# Mutating an antibody Fv against a RelE/ParE family toxin

The target is a type II toxin-antitoxin system RelE/ParE family toxin from Streptomycetaceae, or possibly one domain of it.

Target sequence: MYALKYDATIAAVWDSLPPSVSARLSDVLASACTDPFTVTVPYGEDDGIMRMLVLDEVLVVIYLGHQTKTLHIYQIDYLG

Starting Fv sequence: VH: QVQLQESGPGLVKPSETLSLTCTVSGYSITSGPFWNWIRQPFGKGLEWMGYILHNGYTGFNPSLKNRVTISRDTSKNQFSLKLSSVTAADTAVYYCARESLGKGMDYWGQGTTVTVSS VL: DIQMTQSPSSLSASVGDRVTITCRASQDIYNKLNWYQQKPGKAPKLLIYYADSLESGVPSRFSGSGSGTDYTFTISSLQPEDIATYFCQQSFLRPGTFGGGTKLEIK

Structure prediction before any mutation:
Amino acid sequence: MYALKYDATIAAVWDSLPPSVSARLSDVLASACTDPFTVTVPYGEDDGIMRMLVLDEVLVVIYLGHQTKTLHIYQIDYLG
Amino acid sequence: QVQLQESGPGLVKPSETLSLTCTVSGYSITSGPFWNWIRQPFGKGLEWMGYILHNGYTGFNPSLKNRVTISRDTSKNQFSLKLSSVTAADTAVYYCARESLGKGMDYWGQGTTVTVSS
Amino acid sequence: DIQMTQSPSSLSASVGDRVTITCRASQDIYNKLNWYQQKPGKAPKLLIYYADSLESGVPSRFSGSGSGTDYTFTISSLQPEDIATYFCQQSFLRPGTFGGGTKLEIK
């Protein structure tokens, strides 16, 4: 199980999302922490580190710290 | 060195579709950053239009609604803009730009002027 | 959308002067602010990202500062080659919105 990490900037973006979108994002991120390679796709060339989550109107860029068992949110794009 | 160059018709008739292509050299468009289109009407501010990611995902400015599509041709290392149902308000200089995660638009094309006129 | 109010819209200064340009965001943008330089007839060039980080190859006379909603771009000693339009952009939320620009001239 990976631990979810994000800074205040990402928290502010997350808090700005509509409540239903925020709730769905929380659920998908919880799933990604359990099984990141099943829930996410590669961000670019598949290095096993930089990955993406795609929900309807939301794109999330993450990176995985495999030694630390951490999943870091790099960016949240919402265009809904 | 990364270089971007816009190309396409400089004159488009009202109600038609504006179509532009950005040719990228010195860097593969599949290698990870965001690939953007930005426009600037003369004497006015810049407006972000949308992006295509290295893997084909797209996002568009809601202000342009369903008028914008962005596509790519990875074999030619190009990405393209289509803007439908143009009016005189769409007359602008159009730029393509690479966006790096956390750093903004770090490489820009030279820009191409598109005039919408009968 | 986050509105970016840039001021002044134009500015005239002498070589050697300290030049200051401001951008105000309609909400907190958490230092996700970029500054660009566009010389006449040329492509825009990224100078500063994340409010105060200098892009590689950019002269040290250029700097950025600010937090929250209020951000400042400074040229410590104006040079003749700094004639350009300068604009800010917030990259906190999509769409990433730009300020209206500041046209800088040498008197």

Residues are numbered sequentially along each chain, and antibody residues are marked heavy or light. Every structure here is predicted, and each verdict on binding is computed from the modelled interface rather than measured.

The site spans a helix, several strands and a loop. Light Tyr30, Lys32, Phe92 and Leu93 cover the target helix at Thr9, Ala12 and Val13. Heavy Phe34, Leu53, Tyr57 and Leu101 lie across a largely hydrophobic strand surface formed by target Met52, Val54, Leu59, Val61, Tyr74 and Gln75. Heavy His54 meets the target loop at Tyr43 and Gly44, while heavy Tyr51 and light Arg94 converge on target Asp77.

Each design is compared with the parent sequence, meaning the best design so far. At first this is the starting Fv.

## Design 1: heavy G32L + light Y30G

Heavy G32L + light Y30G underperforms the parent sequence by a wide margin in silico. In the parent, light Tyr30 of CDR-L1 rests against target Thr9 and Ala12, and heavy Gly32 of CDR-H1 grazes target Tyr43. The variant cannot be placed reliably on the target. Removing the ring and crowding the glycine site are both plausible causes.

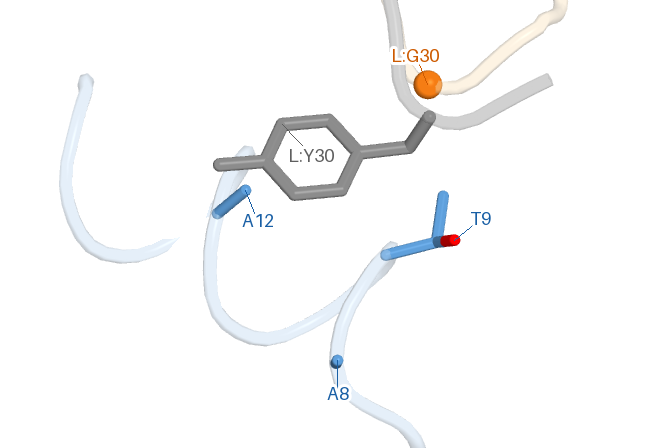
Light Y30G beside target Ala8, Thr9 and Ala12, with the old side chain gray, the new residue orange and the target blue. These views use one predicted model apiece and draw its polar contacts as dashes; only those that persist from model to model count as bonds in the text.

## Design 2: heavy F60W + light P95L

In silico, heavy F60W + light P95L falls far below the parent sequence. Heavy Phe60 in CDR-H2 and light Pro95 in CDR-L3 only brush target Leu79, and the variant yields no dependable complex, so contacts explain little. The proline may help shape its loop, or the larger tryptophan may not fit.

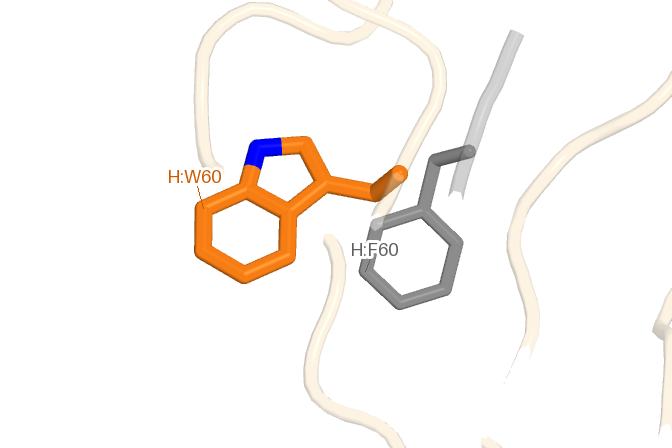
Heavy F60W, with no target residue near enough to be drawn.

## Design 3: heavy G32A + light Y30R

Heavy G32A + light Y30R underperforms severely in silico, with no trustworthy binding orientation. Alanine adds just a methyl group near target Tyr43, while arginine replaces the flat ring against the target helix with a flexible, charged chain. Because the same two positions change as in design 1, their effects remain entangled.

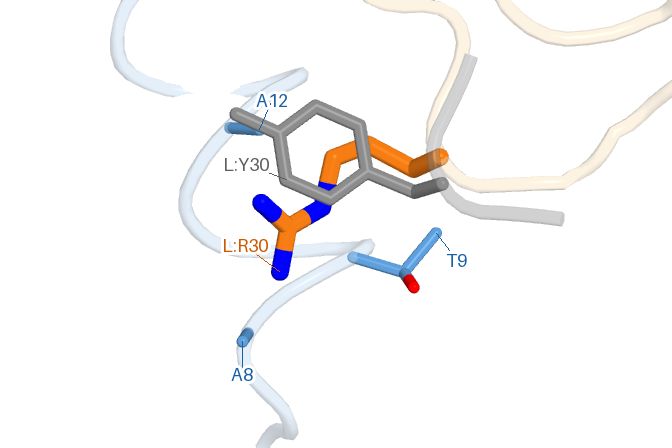
Light Y30R near target Ala8, Thr9 and Ala12.

## Design 4: heavy Y51D + light Y30W + light L93N

A large computed loss follows heavy Y51D + light Y30W + light L93N. The variant's placement is uncertain, but the old contacts suggest reasons. Heavy Tyr51 hydrogen-bonds to target Asp77, where an aspartate would bring like charges together. Asparagine makes light position 93 polar opposite hydrophobic target Val13, and light Trp30 needs more room against the helix.

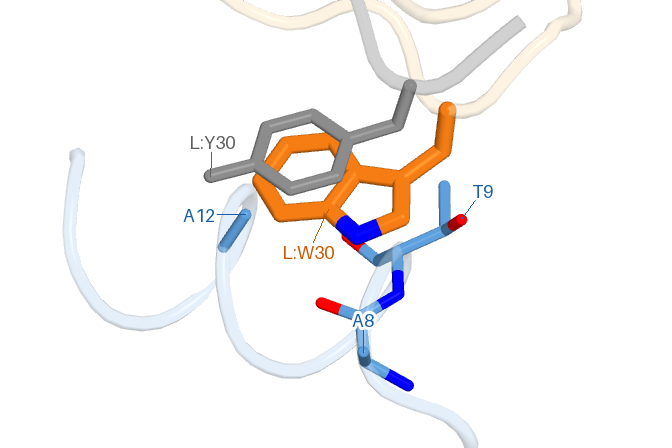
Light Y30W, overlaid on the parent's pose, with target Ala8, Thr9 and Ala12.

## Design 5: heavy G32R + heavy Y51F + heavy H54R

Heavy G32R + Y51F + H54R underperforms in silico. Heavy Arg32 gains a backbone hydrogen bond to target Tyr43 and reaches target Met50. Heavy Arg54 stays against the target loop but lacks the histidine's hydrogen bond. Without a hydroxyl, heavy Phe51 gives up target Asp77 and leans on target Leu59. The lost polar interactions may outweigh the gains.

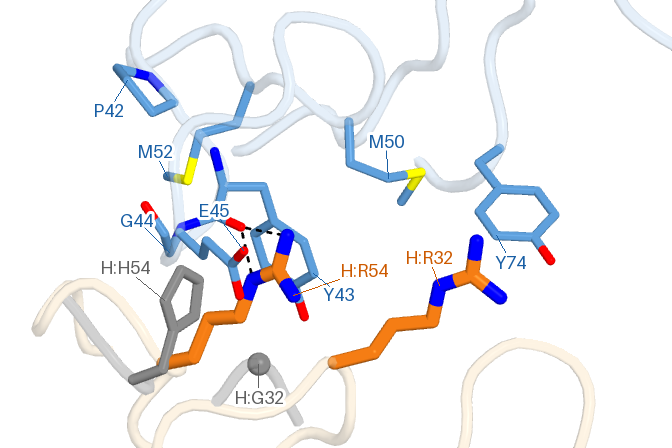
Heavy H54R and G32R among target residues including Tyr43, Gly44 and Met50.

## Design 6: heavy P33W + heavy H54M + light F92W

The parent sequence far outperforms heavy P33W + heavy H54M + light F92W in silico. No convincing complex emerges. Methionine cannot reproduce the hydrogen bond from heavy His54 to the target Tyr43 backbone. The tryptophans may also be too bulky, one within CDR-H1 and the other where light Phe92 fits against target Thr9, Ala12 and Val13.

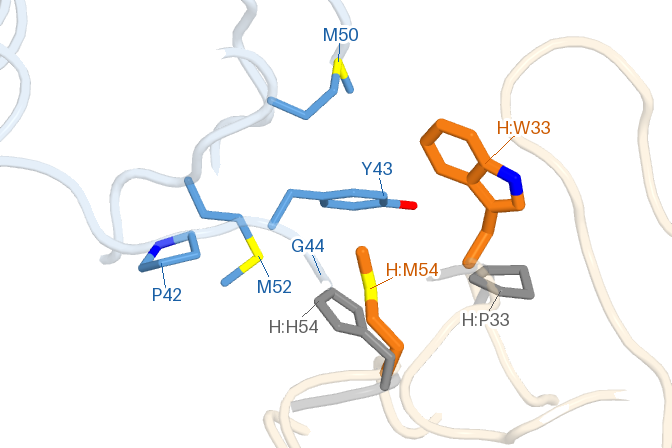
Heavy H54M and P33W, overlaid on the parent's pose, near target Tyr43, Gly44 and Met52.

## Design 7: heavy P33Y + heavy H54F

With heavy P33Y + H54F, the Fv underperforms in silico. Heavy Tyr33 makes only glancing contact with target Tyr43, as the proline does. Heavy Phe54 still covers target Tyr43 and Gly44, but its ring has no nitrogen to bond with their backbone. The added aromatic surface apparently offers little in return.

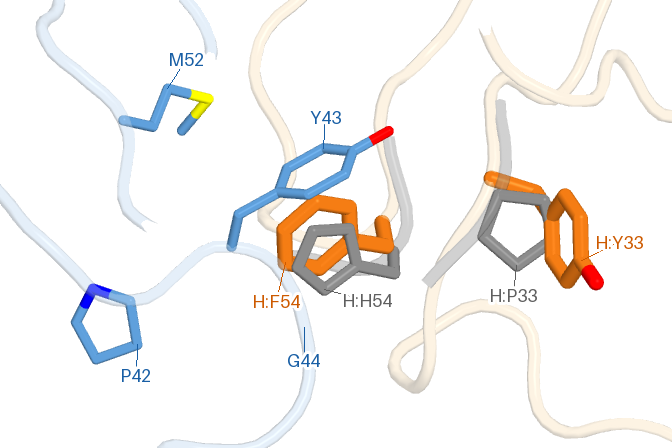
Heavy H54F and P33Y with target Pro42, Tyr43, Gly44 and Met52.

## Design 8: heavy Y51V + light R94Y

Heavy Y51V + light R94Y trails the parent sequence in silico. Heavy Val51 is too short for steady target contact, and light Tyr94 touches target Asp77 and Leu79 without the arginine's salt bridge. Target Asp77 thus loses both polar partners, a likely cost. Other interactions lapse too, including heavy Trp48 with target Leu79 and light Lys32 with target Thr9.

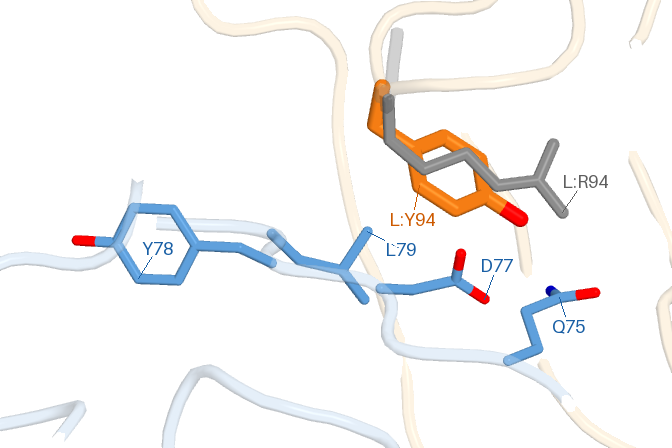
Light R94Y beside target Gln75, Asp77, Tyr78 and Leu79.

## Design 9: heavy G32E + light R94K

The pair heavy G32E + light R94K underperforms in silico. Light Lys94 keeps the positive charge and stays against target Asp77 and Leu79, yet the salt bridge disappears. Arginine's longer reach and forked guanidinium group may suit this carboxylate better. Heavy Glu32 remains marginal to target Tyr43, though it could share the blame.

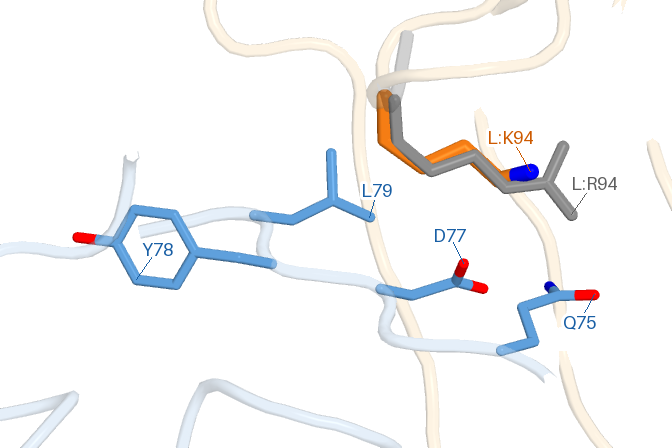
Light R94K beside target Gln75, Asp77, Tyr78 and Leu79.

## Design 10: heavy T30K + heavy L53V

Heavy T30K + L53V outperforms the parent sequence in silico, and both mutations are carried forward. Heavy Thr30 skims target Gly44, whereas the lysine also approaches target Glu45, possibly adding charge attraction. In CDR-H2, the smaller heavy Val53 keeps target Met52 but lets go of target Leu59. These modest contact changes do not clearly explain the gain.

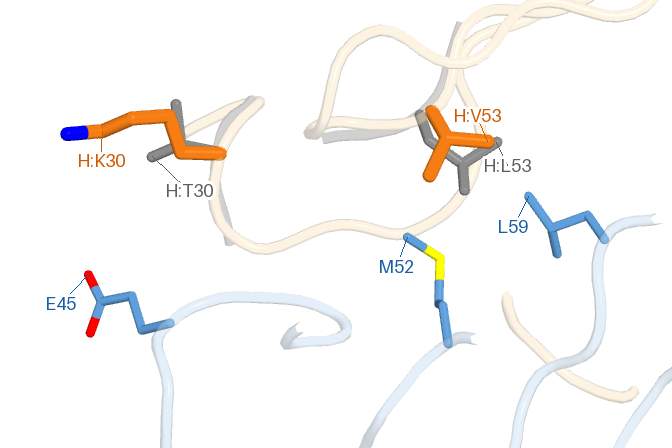
Heavy L53V and T30K with target Glu45, Met52 and Leu59.

## Design 11: heavy N55S + heavy L101A

Adding heavy N55S + L101A gives a design that outperforms in silico and becomes the parent sequence. In CDR-H3, heavy Ala101 loses target Gln75 but gains contact and a backbone hydrogen bond with target Tyr43. Heavy Ser55 releases target Met52, which heavy Phe34 picks up, and heavy Ser31 bonds to target Glu45 as heavy His54 loosens its hold on that loop. Smaller side chains may let the heavy chain settle differently.

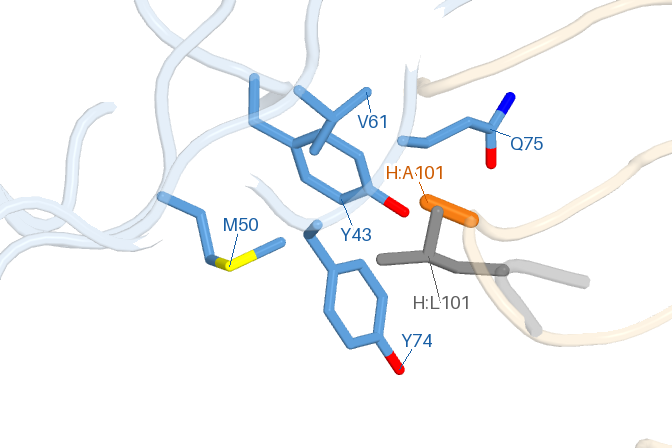
Heavy L101A among target Tyr43, Met50, Val61, Tyr74 and Gln75.

## Design 12: heavy P33A + heavy A101L + light K32N

Heavy P33A + heavy A101L + light K32N outperforms its parent in silico, and all three mutations are kept. Heavy Ala33 forms a backbone hydrogen bond to target Tyr43, plausibly because replacing proline frees an amide NH. The restored heavy Leu101 contacts target Tyr43, Val61 and Gln75. Light Asn32 hydrogen-bonds to target Thr9, which the lysine merely touches. Heavy Lys30 also gains a main-chain bond with target Glu45 as heavy Ser31 loses its bond there. No single mutation can claim the improvement.

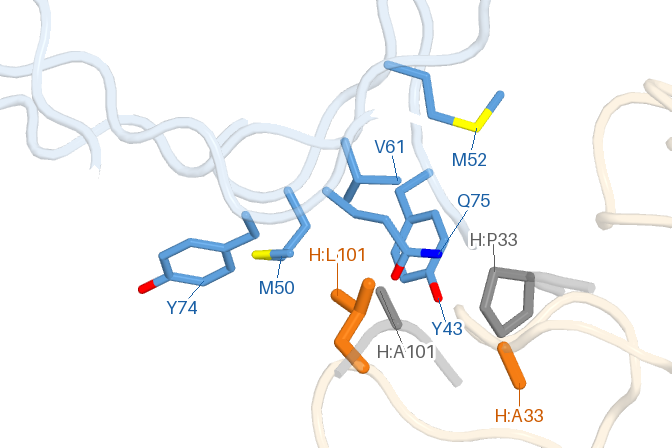
Heavy A101L and P33A with target residues including Tyr43, Val61 and Gln75.

## Design 13: heavy K30T + heavy S55N + heavy G102T

Heavy K30T + S55N + G102T roughly matches the parent sequence in silico and is not adopted. Heavy Thr30 loses the main-chain bond with target Glu45, heavy Asn55 regains target Met52, and heavy Thr102 just reaches target Tyr74 and Gln75. The changes may cancel, or each may matter little.

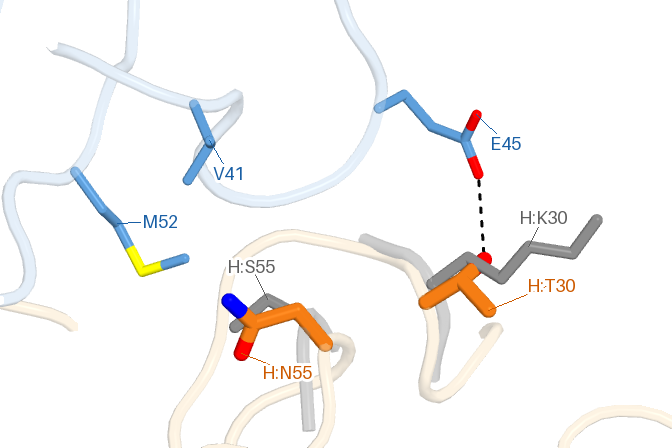
Heavy K30T and S55N near target Val41, Glu45 and Met52.

## Design 14: heavy K30T + heavy Y57G + light F92L

In silico, heavy K30T + heavy Y57G + light F92L greatly underperforms, and its position on the target is unresolved. In the parent, heavy Tyr57 of CDR-H2 covers target Val54 and Leu59. Glycine removes that cover and may loosen the loop, while light Leu92 offers the target helix less surface. This design alone cannot apportion the loss.

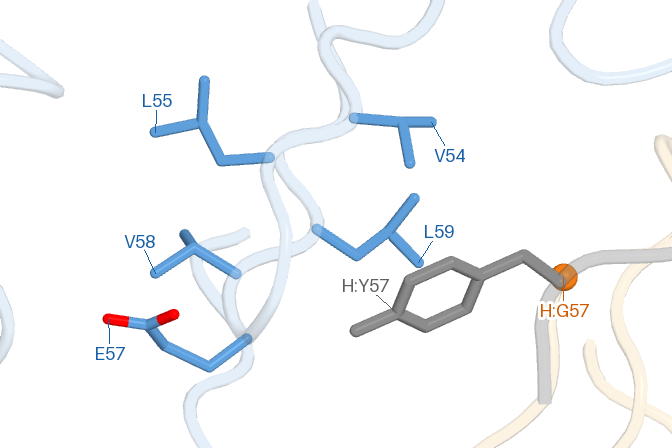
Heavy Y57G, overlaid on the parent's pose, near target Val54, Glu57 and Leu59.

## Design 15: heavy K30T + light F92L

Heavy K30T + light F92L runs about level in silico, so the parent sequence stays. Heavy Thr30 keeps the main-chain bond with target Glu45, showing that it does not require lysine. Light Leu92 loses target Ala12 but holds target Thr9 and Val13. Design 14 differs only by heavy Y57G, which ties its collapse to losing that tyrosine, at least in this background.

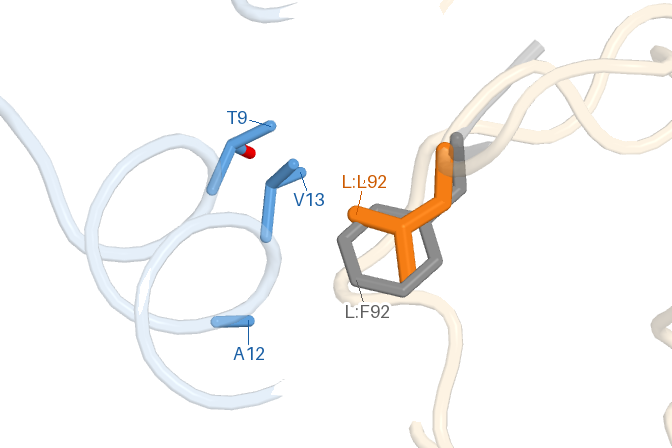
Light F92L against target Thr9, Ala12 and Val13.

## Design 16: heavy Y51L + light P95Y

Heavy Y51L + light P95Y underperforms sharply in silico and gives no reliable complex. Leucine cannot supply the hydrogen bond from heavy Tyr51 to target Asp77. Replacing light Pro95, itself peripheral to target Leu79, may displace neighbouring light Arg94. Every design that alters either position fares poorly, although always alongside other mutations.

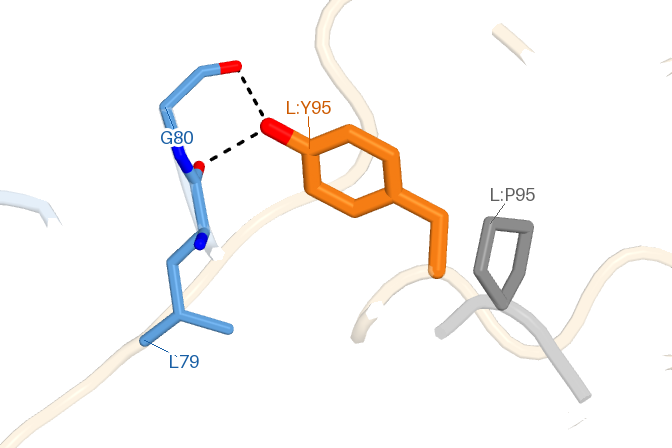
Light P95Y near target Leu79 and Gly80.

## Design 17: heavy G32S + heavy F34Y + heavy L101Y

Heavy G32S + F34Y + L101Y falls far short of the parent sequence in silico. Heavy Ser32 meets target Tyr43, and heavy Tyr34 gains a hydrogen bond to target Asp77. However, heavy positions 34 and 101 both abandon target Tyr43, Val61 and Gln75, with heavy Tyr101 shifting to target Met50 and Tyr74. A new hydrogen bond seemingly cannot repay disrupted central packing.

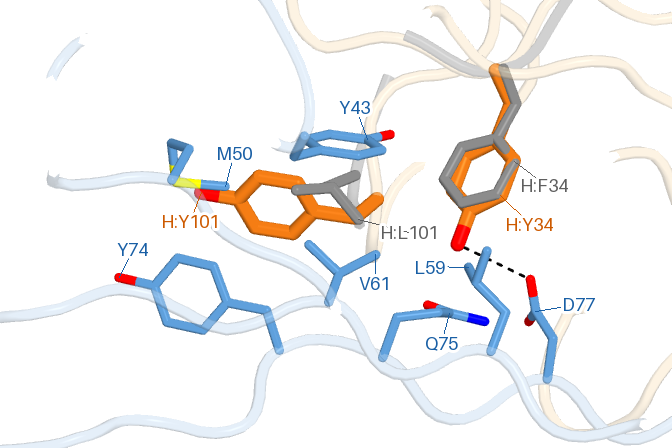
Heavy F34Y and L101Y among target residues including Tyr43, Val61, Tyr74 and Asp77.

## The resulting sequence and the target's preferences

Design 12 is the best overall. It carries heavy T30K + P33A + L53V + N55S and light K32N, far outperforms the starting Fv in silico, and has a confidently predicted interface.

Final Fv sequence: VH: QVQLQESGPGLVKPSETLSLTCTVSGYSIKSGAFWNWIRQPFGKGLEWMGYIVHSGYTGFNPSLKNRVTISRDTSKNQFSLKLSSVTAADTAVYYCARESLGKGMDYWGQGTTVTVSS VL: DIQMTQSPSSLSASVGDRVTITCRASQDIYNNLNWYQQKPGKAPKLLIYYADSLESGVPSRFSGSGSGTDYTFTISSLQPEDIATYFCQQSFLRPGTFGGGTKLEIK

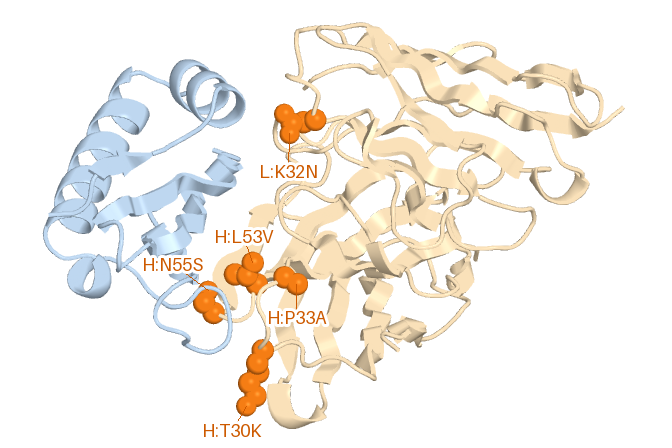
The whole final complex, with the target pale blue, the Fv pale orange and side chains that differ from the start as orange spheres.

The predictions favor hydrophobic cover across the target strands from heavy Phe34, Tyr57 and Leu101, with the most direct evidence for heavy Tyr57. Alanine also serves at heavy position 101, and valine suffices at heavy position 53. At target Asp77, they favor the hydroxyl of heavy Tyr51 paired with the guanidinium of light Arg94.

Along the target loop from Tyr43 to Glu45, the preferred model makes backbone hydrogen bonds through heavy Lys30 and Ala33 and retains heavy Gly32 and His54. On the target helix, it combines light Tyr30 and Leu93 with polar light Asn32, while light position 92 accepts phenylalanine or leucine.

The predictions argue against stripping target Asp77 of its partners, removing the heavy Tyr57 ring, enlarging the central side chains, or replacing heavy Gly32, heavy His54, light Tyr30 or light Pro95. Most of these cautions come from combined mutations, so they are firmer for the combinations than for any one residue.